# Nanobody variants against a Streptomyces anti-sigma factor antagonist

The target was an anti-sigma factor antagonist from Streptomyces.

Target sequence: MPDRALVVTADHSPSGAVVLRLKGVLDHLTAARFRRTVEEIPLRAESPLVLDMSRLSFCDSVGLTELLLAHRRARTASTSVLLVGVSRELGHLLELTGVDRVLTAGEGPVGGPGDGSRPARE

Starting nanobody, numbered sequentially along the chain: EVQLVESGGGLVQPGGSLTLSCAASGFTFGSKVMAWYRQAPGKKRELVAYILSSGSSNYMKSVKGRFTISRDNAKNSVYLQMNSLRAEDTAVYYCAANQTRSFRPYWGQGTLVTVSS

Folding the sequences together gives this model.
């Protein structure tokens, strides 16, 4: 298999949090594998889904869509997605596309404009 | 106004131990993922360990079993216990906090750890 494929490793903590470690590329070729892995994780309220991005080398627009879908699933389960180890390049992409604001909505905004005005039950 | 102040670095012999501390202020500490990064001479800064608000922790492969990250939410502090230190652990160690509005972490000033005989 190509070294540029996506490897996702799940680590289940005693506290109920699940850490998904991503290694490789998240794009149109690997998106279905990532989505299937996320869909198989039993999400619990108040136990976040942590995505460890420290070994993710590339993410395109299809990859960003998968992050948004994971976020939506987590919110439906009354929990959240947390990204750790985000590279400078990925962080810039998230900012340019506005995806960072969607992924951080409802996490206790610091009083900036926009997302902090939504009711908690939406 | 966010401040992260690392301490506890120093010179230690191979096989030795050291505890790093990070005092945080200027943000809601208990809800944040806190992390330690390090940067060795000539290398990129790398994630060493992180700890969720719940206390769940995760480590890079090369330090798992030797390092322990912990947090004290009452003191707004995060710690890194480093055991069985090796020369390759020599680096400036940085405390970091993930932001809720951006994925670029806040960084401390760093504390130098030197492992040498």
């Amino acid at each position: 298999m190509p070294d540029r494929a996506l490897v996702v490793t799940a680590d289940h903590s005693p506290s109920g949090a699940v850490v998904l470690r991503l290694k490789g590329v998240l794009d149109h070729l690997t998106a279905a594998r990532f989505r299937r892995t996320v869909e198989e994780i039993p999400l619990r309220a108040e136990s976040p889904l942590v995505l460890d991005m420290s070994r993710l080398s590339f993410c395109d627009s299809v990859g960003l869509t998968e992050l948004l879908l994971a976020h939506r699933r987590a919110r439906t389960a009354s929990t959240s997605v947390l990204l750790v180890g985000v590279s400078r390049e990925l962080g810039h992409l998230l900012e340019l596309t506005g995806v960072d604001r969607v992924l951080t909505a409802g996490e206790g905004p610091v009083g900036g404009p926009g997302d902090g005005s939504r009711p908690a039950r939406e | 106004e966010v401040q992260l102040v690392e301490s506890g670095g120093g010179l230690v012999q191979p096989g030795g131990s050291l505890t790093l501390s990070c005092a945080a202020s200027g943000f809601t500490f208990g809800s944040k993922v806190m992390a330690w990064y390090r940067q060795a001479p000539g290398k990129k800064r790398e994630l060493v360990a992180y700890i969720l608000s719940s206390g769940s922790s995760n480590y890079m492969k090369s330090v798992k079993g030797r390092f322990t990250i912990s947090r004290d939410n009452a003191k707004n502090s995060v710690y890194l216990q480093m055991n069985s230190l090796r020369a390759e652990d020599t680096a400036v160690y940085y405390c970091a906090a993930n932001q809720t509005r951006s994925f670029r972490p806040y960084w401390g000033q760093g504390t130098l750890v030197t492992v040498s005989s």

All structures and effects on binding are a prediction model's presumably reasonable guesses, not measurements.

## 1. F103→N

The mutation F103→N, in the binder's CDR3, scored below the starting design. The phenylalanine had rested against target L83, V86, L94, D100, L103 and T104, whereas with asparagine the model could not place the binder reliably. A small polar amide probably made a poor partner for this largely hydrophobic patch.

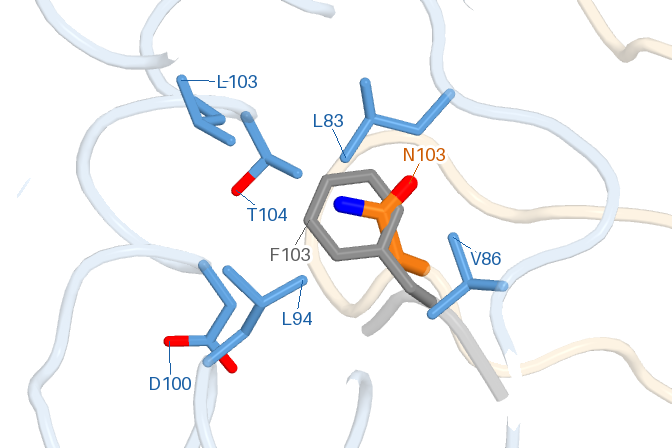
F103→N overlaid on the earlier pose, with the old side chain gray, the new one orange and target residues, including L83, V86 and L94, blue. The close-ups each come from a single predicted structure, whose polar contacts are dashed; a bond that most other predictions lack is treated as absent in the text.

## 2. Y50→M

Y50→M, in CDR2, also ranked worse than the start. The tyrosine had lain against target D52 and V84 and formed a hydrogen bond to D52; the methionine candidate had no dependable binding pose. Methionine offers neither a rigid ring nor a hydroxyl, and either loss may have mattered.

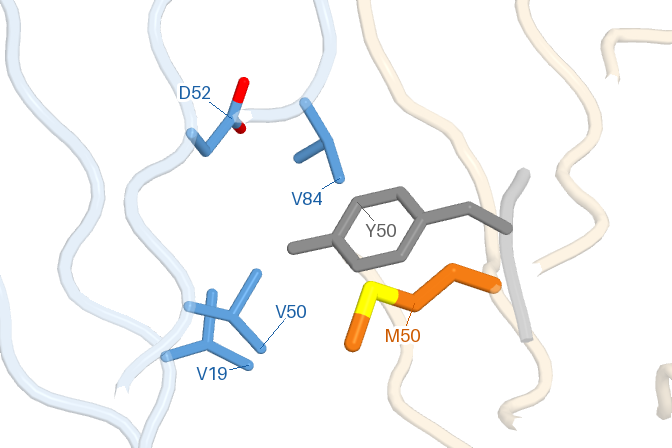
Y50→M beside target V19, V50, D52 and V84.

## 3. L52→F

With L52→F in CDR2, predicted affinity decreased, and the start remained the best design so far. Leucine had made a hydrophobic contact with target V50. The larger, flat ring may have fitted poorly there, although the new pose was too uncertain to show this.

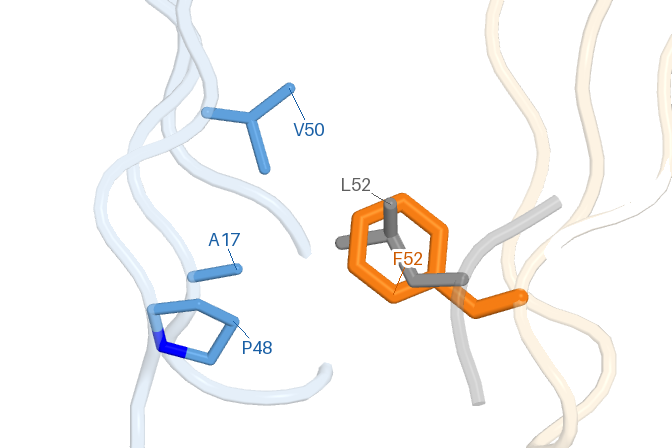
L52→F near target A17, P48 and V50.

## 4. F103→I

F103→I scored far above the start and was carried forward. Isoleucine kept the ring's contacts with target L94 and D100 and added G91, while giving up L83, V86, L103 and T104. The binder also moved: its framework Y37 gained a hydrogen bond to the backbone of target G85, and its L52 left target V50. A compact, branched side chain may have satisfied the hydrophobic patch while letting the whole nanobody sit more favorably.

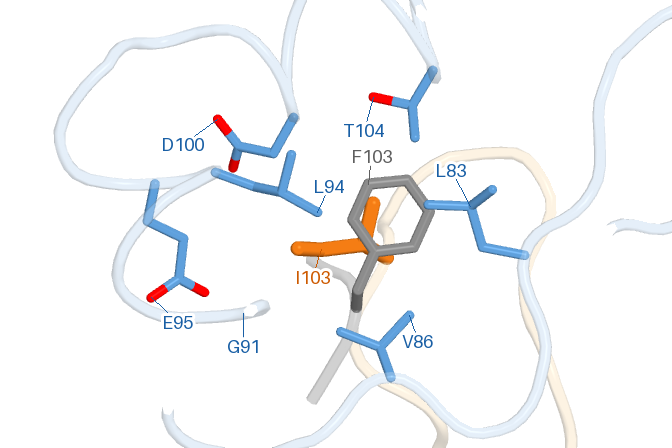
F103→I among target L83, V86, G91, L94 and D100.

## 5. R101→G

The CDR3 mutation R101→G ranked far worse than the best design so far and was dropped. Arginine and glycine alike only grazed target T104, so although the pose changed, the local contacts did not explain the large decline.

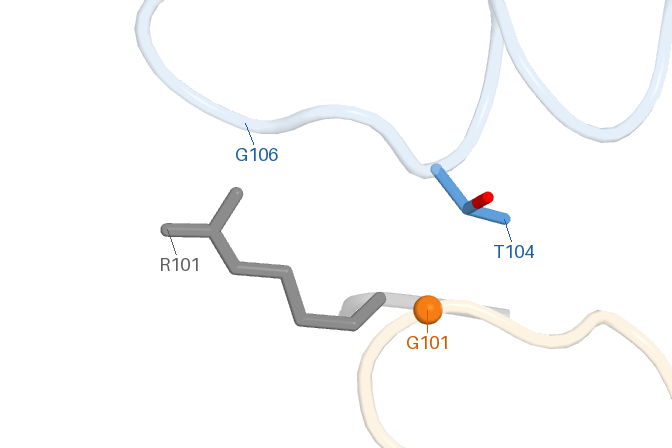
R101→G with target T104 and G106.

## 6. S54→D

Predicted affinity increased with S54→D in CDR2, and this candidate became the best design so far. Serine had scarcely reached target S15. In an adjusted pose, aspartate lay against S15 and formed hydrogen bonds to target S13, S15 and the S15 backbone. Its carboxylate reaches farther than a serine hydroxyl and is a good hydrogen bond acceptor, which probably suited this cluster of donors.

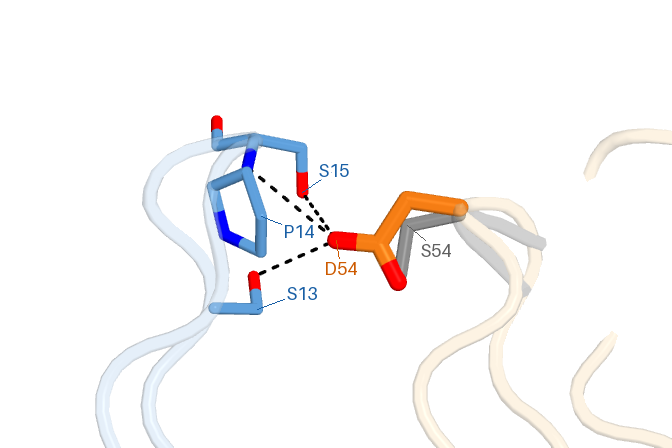
S54→D beside target S13, P14 and S15.

## 7. Y50→W

Y50→W made the nanobody far less likely to bind, by the model. Tryptophan still formed a hydrogen bond to target D52 and touched V84, but it leaned on V19 and V50 instead of D52. These contacts alone did not account for so large a loss; the bulkier indole may have fitted the site less well. Tyrosine was retained.

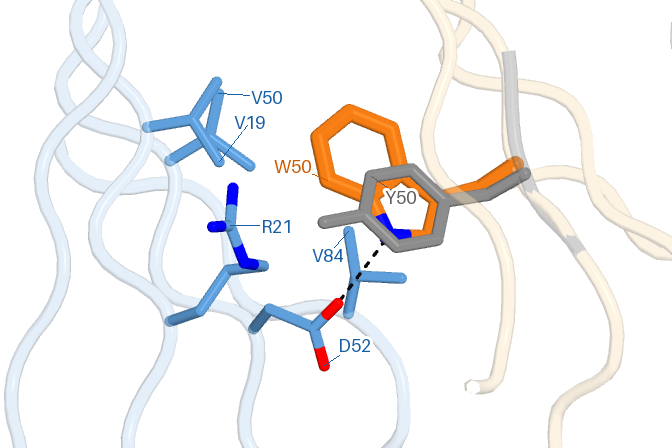
Y50→W among target V19, R21, V50, D52 and V84.

## 8. D54→A

The D54→A candidate scored below the best design so far. Alanine lost the hydrogen bonds to target S13 and S15 and merely brushed S15. New contacts elsewhere, of binder V33 with target L82 and binder R104 with target G91, apparently did not make up for the missing carboxylate.

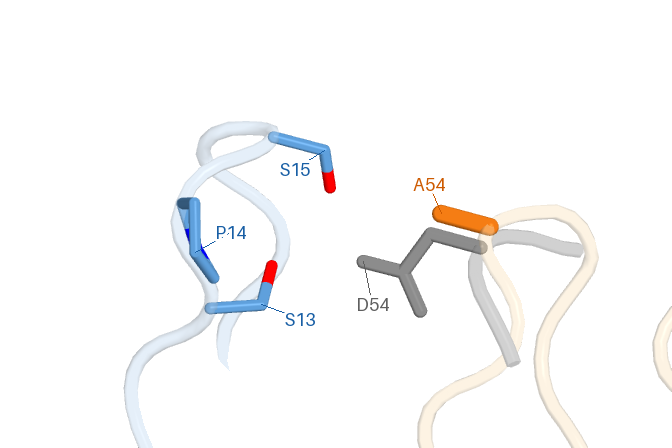
D54→A with target S13, P14 and S15.

## 9. I103→R

I103→R lowered predicted affinity and was not kept. Arginine left the isoleucine's site on target G91, L94 and D100 to form a salt bridge with target E95, while binder R104 lost its own bridge to that glutamate. In the altered pose, binder T100 met target L103 and binder R101 met target T104. The candidate seemed to have sacrificed hydrophobic packing only to exchange one salt bridge for another.

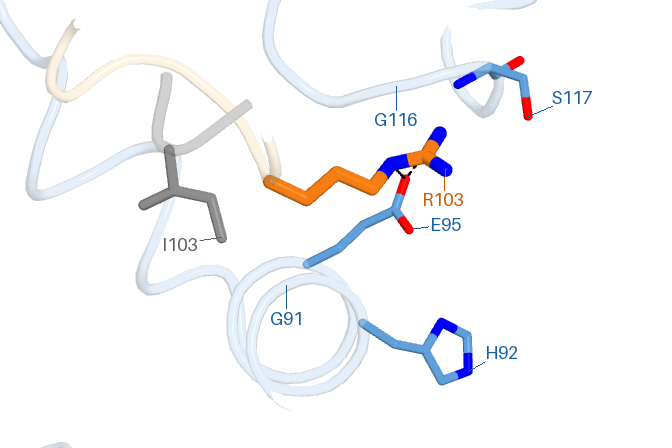
I103→R near target G91, H92 and E95, with the old binder overlaid on the new pose.

## 10. S102→Y

S102→Y, in CDR3, ranked worse, so serine stayed. Serine had made only glancing contact with target T104. Tyrosine extended to target V110 and P119 as well, but touched each only lightly. The large ring may have displaced the binder without finding a surface to bury itself against.

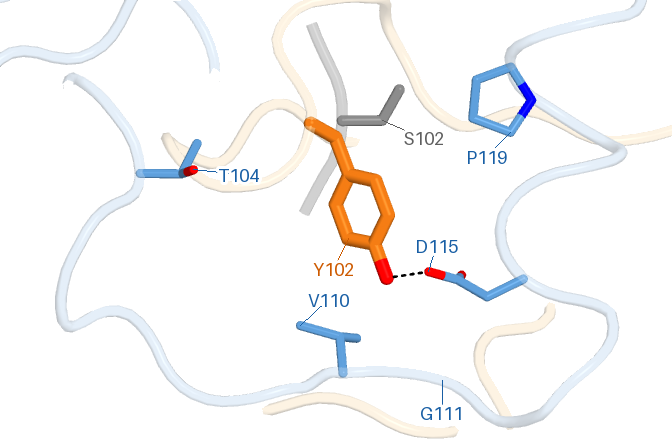
S102→Y with target T104, V110 and P119.

## 11. R101→G

R101→G, now made in a binder carrying D54, scored about level with the best design so far and was not adopted. The pose moved, and a backbone hydrogen bond from glycine to target T104 replaced the arginine's faint contact. The contrast with candidate 5 suggested that this mutation's effect depended on the surrounding sequence and pose.

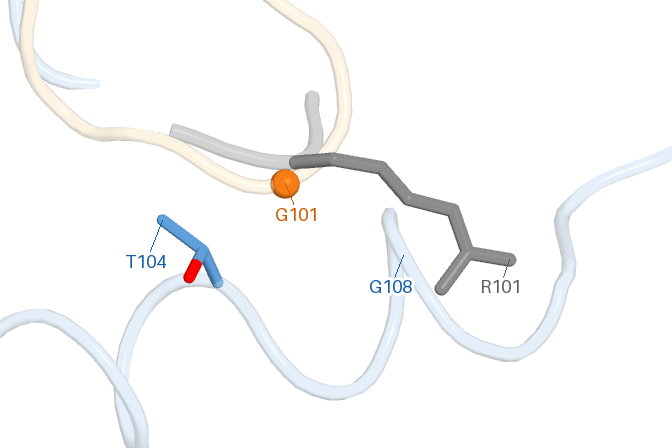
R101→G near target T104 and G108, with the old binder overlaid on the new pose.

## 12. T100→P

T100→P, in CDR3, left predicted affinity essentially unchanged, and threonine was retained. Light contacts with target L82 and T104 gave way, as the binder moved, to an equally light one with G108. The loop apparently tolerated proline's restricted backbone without profiting from it.

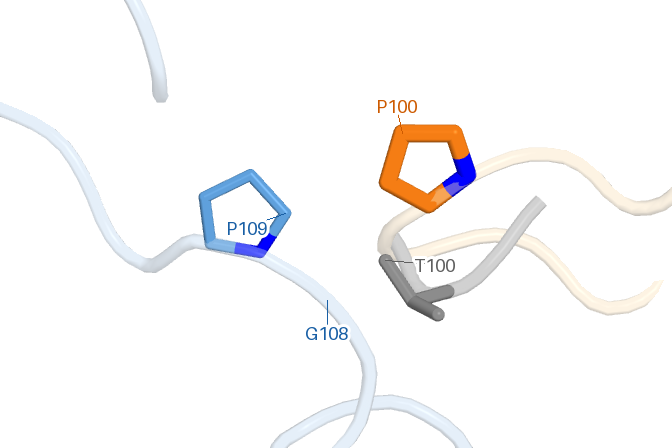
T100→P near target G108 and P109, with the old binder overlaid on the new pose.

## 13. S102→T

The S102→T candidate ranked about the same as the best design so far and was set aside. Both small hydroxyl side chains only skimmed target T104. The neighboring binder residue I103 gained contacts with target L103 and T104 but lost G91, seemingly an even exchange.

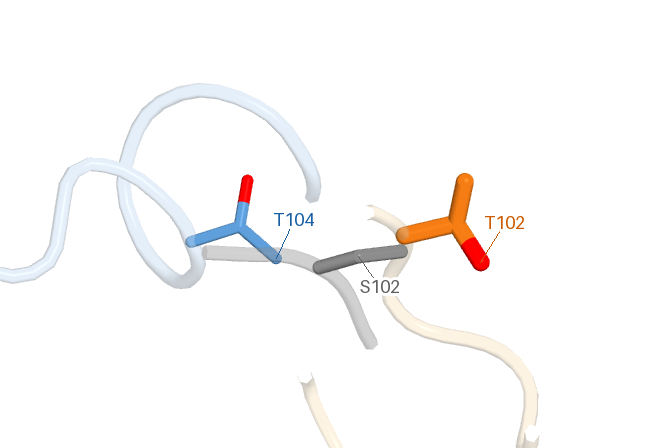
S102→T beside target T104.

## 14. D54→L

By the model, D54→L made binding less likely, and aspartate stayed. Leucine hardly met target S15, and its side chain could not form the hydrogen bonds to S13 and S15. Since a small and a larger nonpolar residue had both fallen short here, aspartate's advantage probably lay in its polar chemistry rather than its size.

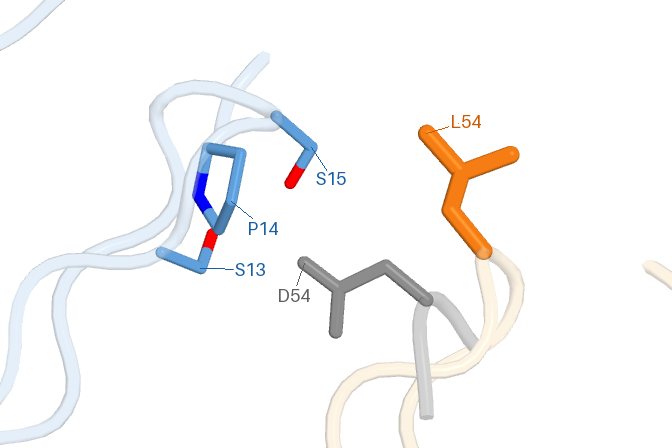
D54→L with target S13, P14 and S15.

## 15. Q99→S

Q99→S, in CDR3, ranked better and was carried forward. Glutamine had made no consistent contact with the target, and serine only brushed target L82. However, the binder settled differently, bringing its V33 against target L82 and V84 and its N98 against V84. The benefit was probably indirect, with the shorter side chain allowing nearby residues to approach this hydrophobic strand.

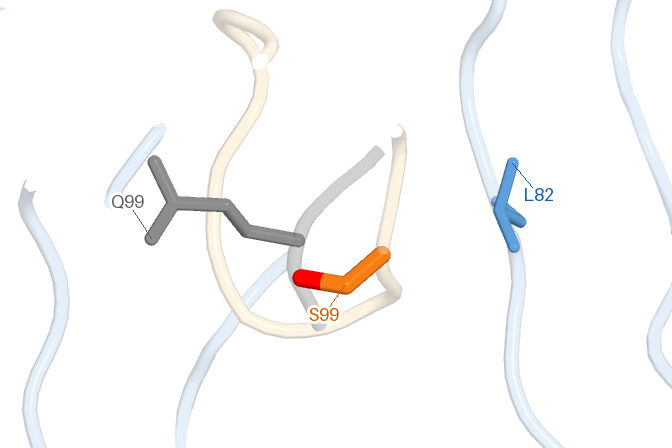
Q99→S near target L82, with the old binder overlaid on the new pose.

## 16. S56→T

With S56→T in CDR2, predicted affinity held about steady, so the best design so far was unchanged. Serine had lightly touched target S13 and P14, whereas threonine, larger by a methyl group, sat more firmly against S13. That extra packing on a polar residue appeared to be worth little.

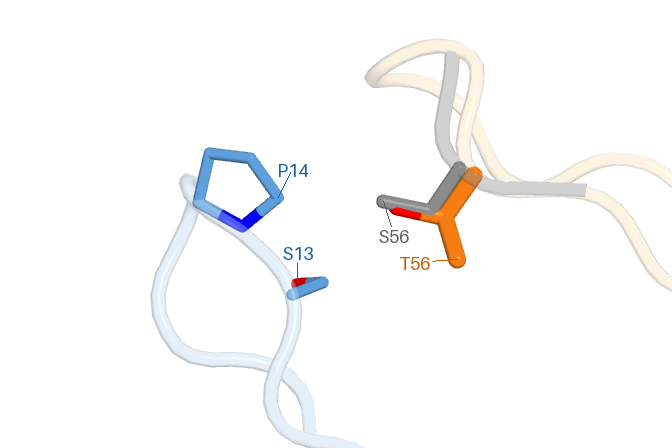
S56→T beside target S13 and P14.

## 17. N98→F

N98→F, in CDR3, scored below the best design so far. Phenylalanine kept the asparagine's contact with target V84 and added L82. However, binder V33 and L47 both lost contact with target V84, and binder I103 lost target L83. The ring may have gained its own packing by holding other parts of the binder away from the strand.

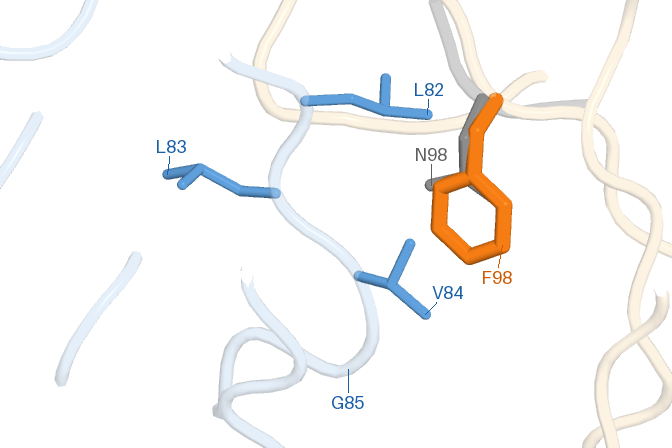
N98→F along target L82, L83, V84 and G85.

## The final design and what the target wants

The best design overall carried S54→D + Q99→S + F103→I. It ranked far better than the start, and its interface was predicted with confidence.

Final sequence: EVQLVESGGGLVQPGGSLTLSCAASGFTFGSKVMAWYRQAPGKKRELVAYILSDGSSNYMKSVKGRFTISRDNAKNSVYLQMNSLRAEDTAVYYCAANSTRSIRPYWGQGTLVTVSS

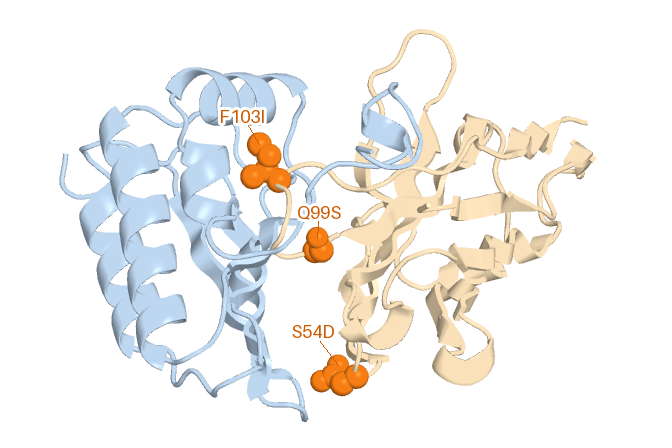
The whole final complex, with the target pale blue, the binder pale orange and side chains that differ from the start as orange spheres.

The predictions favored a binder that covered the target's hydrophobic L82–V84 strand and made polar contacts around it. In the final model, binder V33, L47, Y50 and N98 gathered on target V84, and binder Y37 formed a hydrogen bond to the backbone of target G85. Salt bridges joined binder K44 to target E89 and binder R104 to target E95, although neither position was varied.

Among the binder positions tested, the predictions favored a compact hydrophobic isoleucine at 103 against the target helix bearing G91 and L94, a tyrosine at 50 to pair with target D52, and an aspartate at 54 to accept hydrogen bonds from target S13 and S15. A small serine was preferred at 99, while conservative changes at 56 and 102 made little difference. The predictions disfavored asparagine or arginine at 103, nonpolar residues at 54, and methionine or tryptophan at 50, and glycine at 101 was neutral at best. Aromatic rings introduced at 52, 98 and 102 all ranked worse, even where they reached more of the target.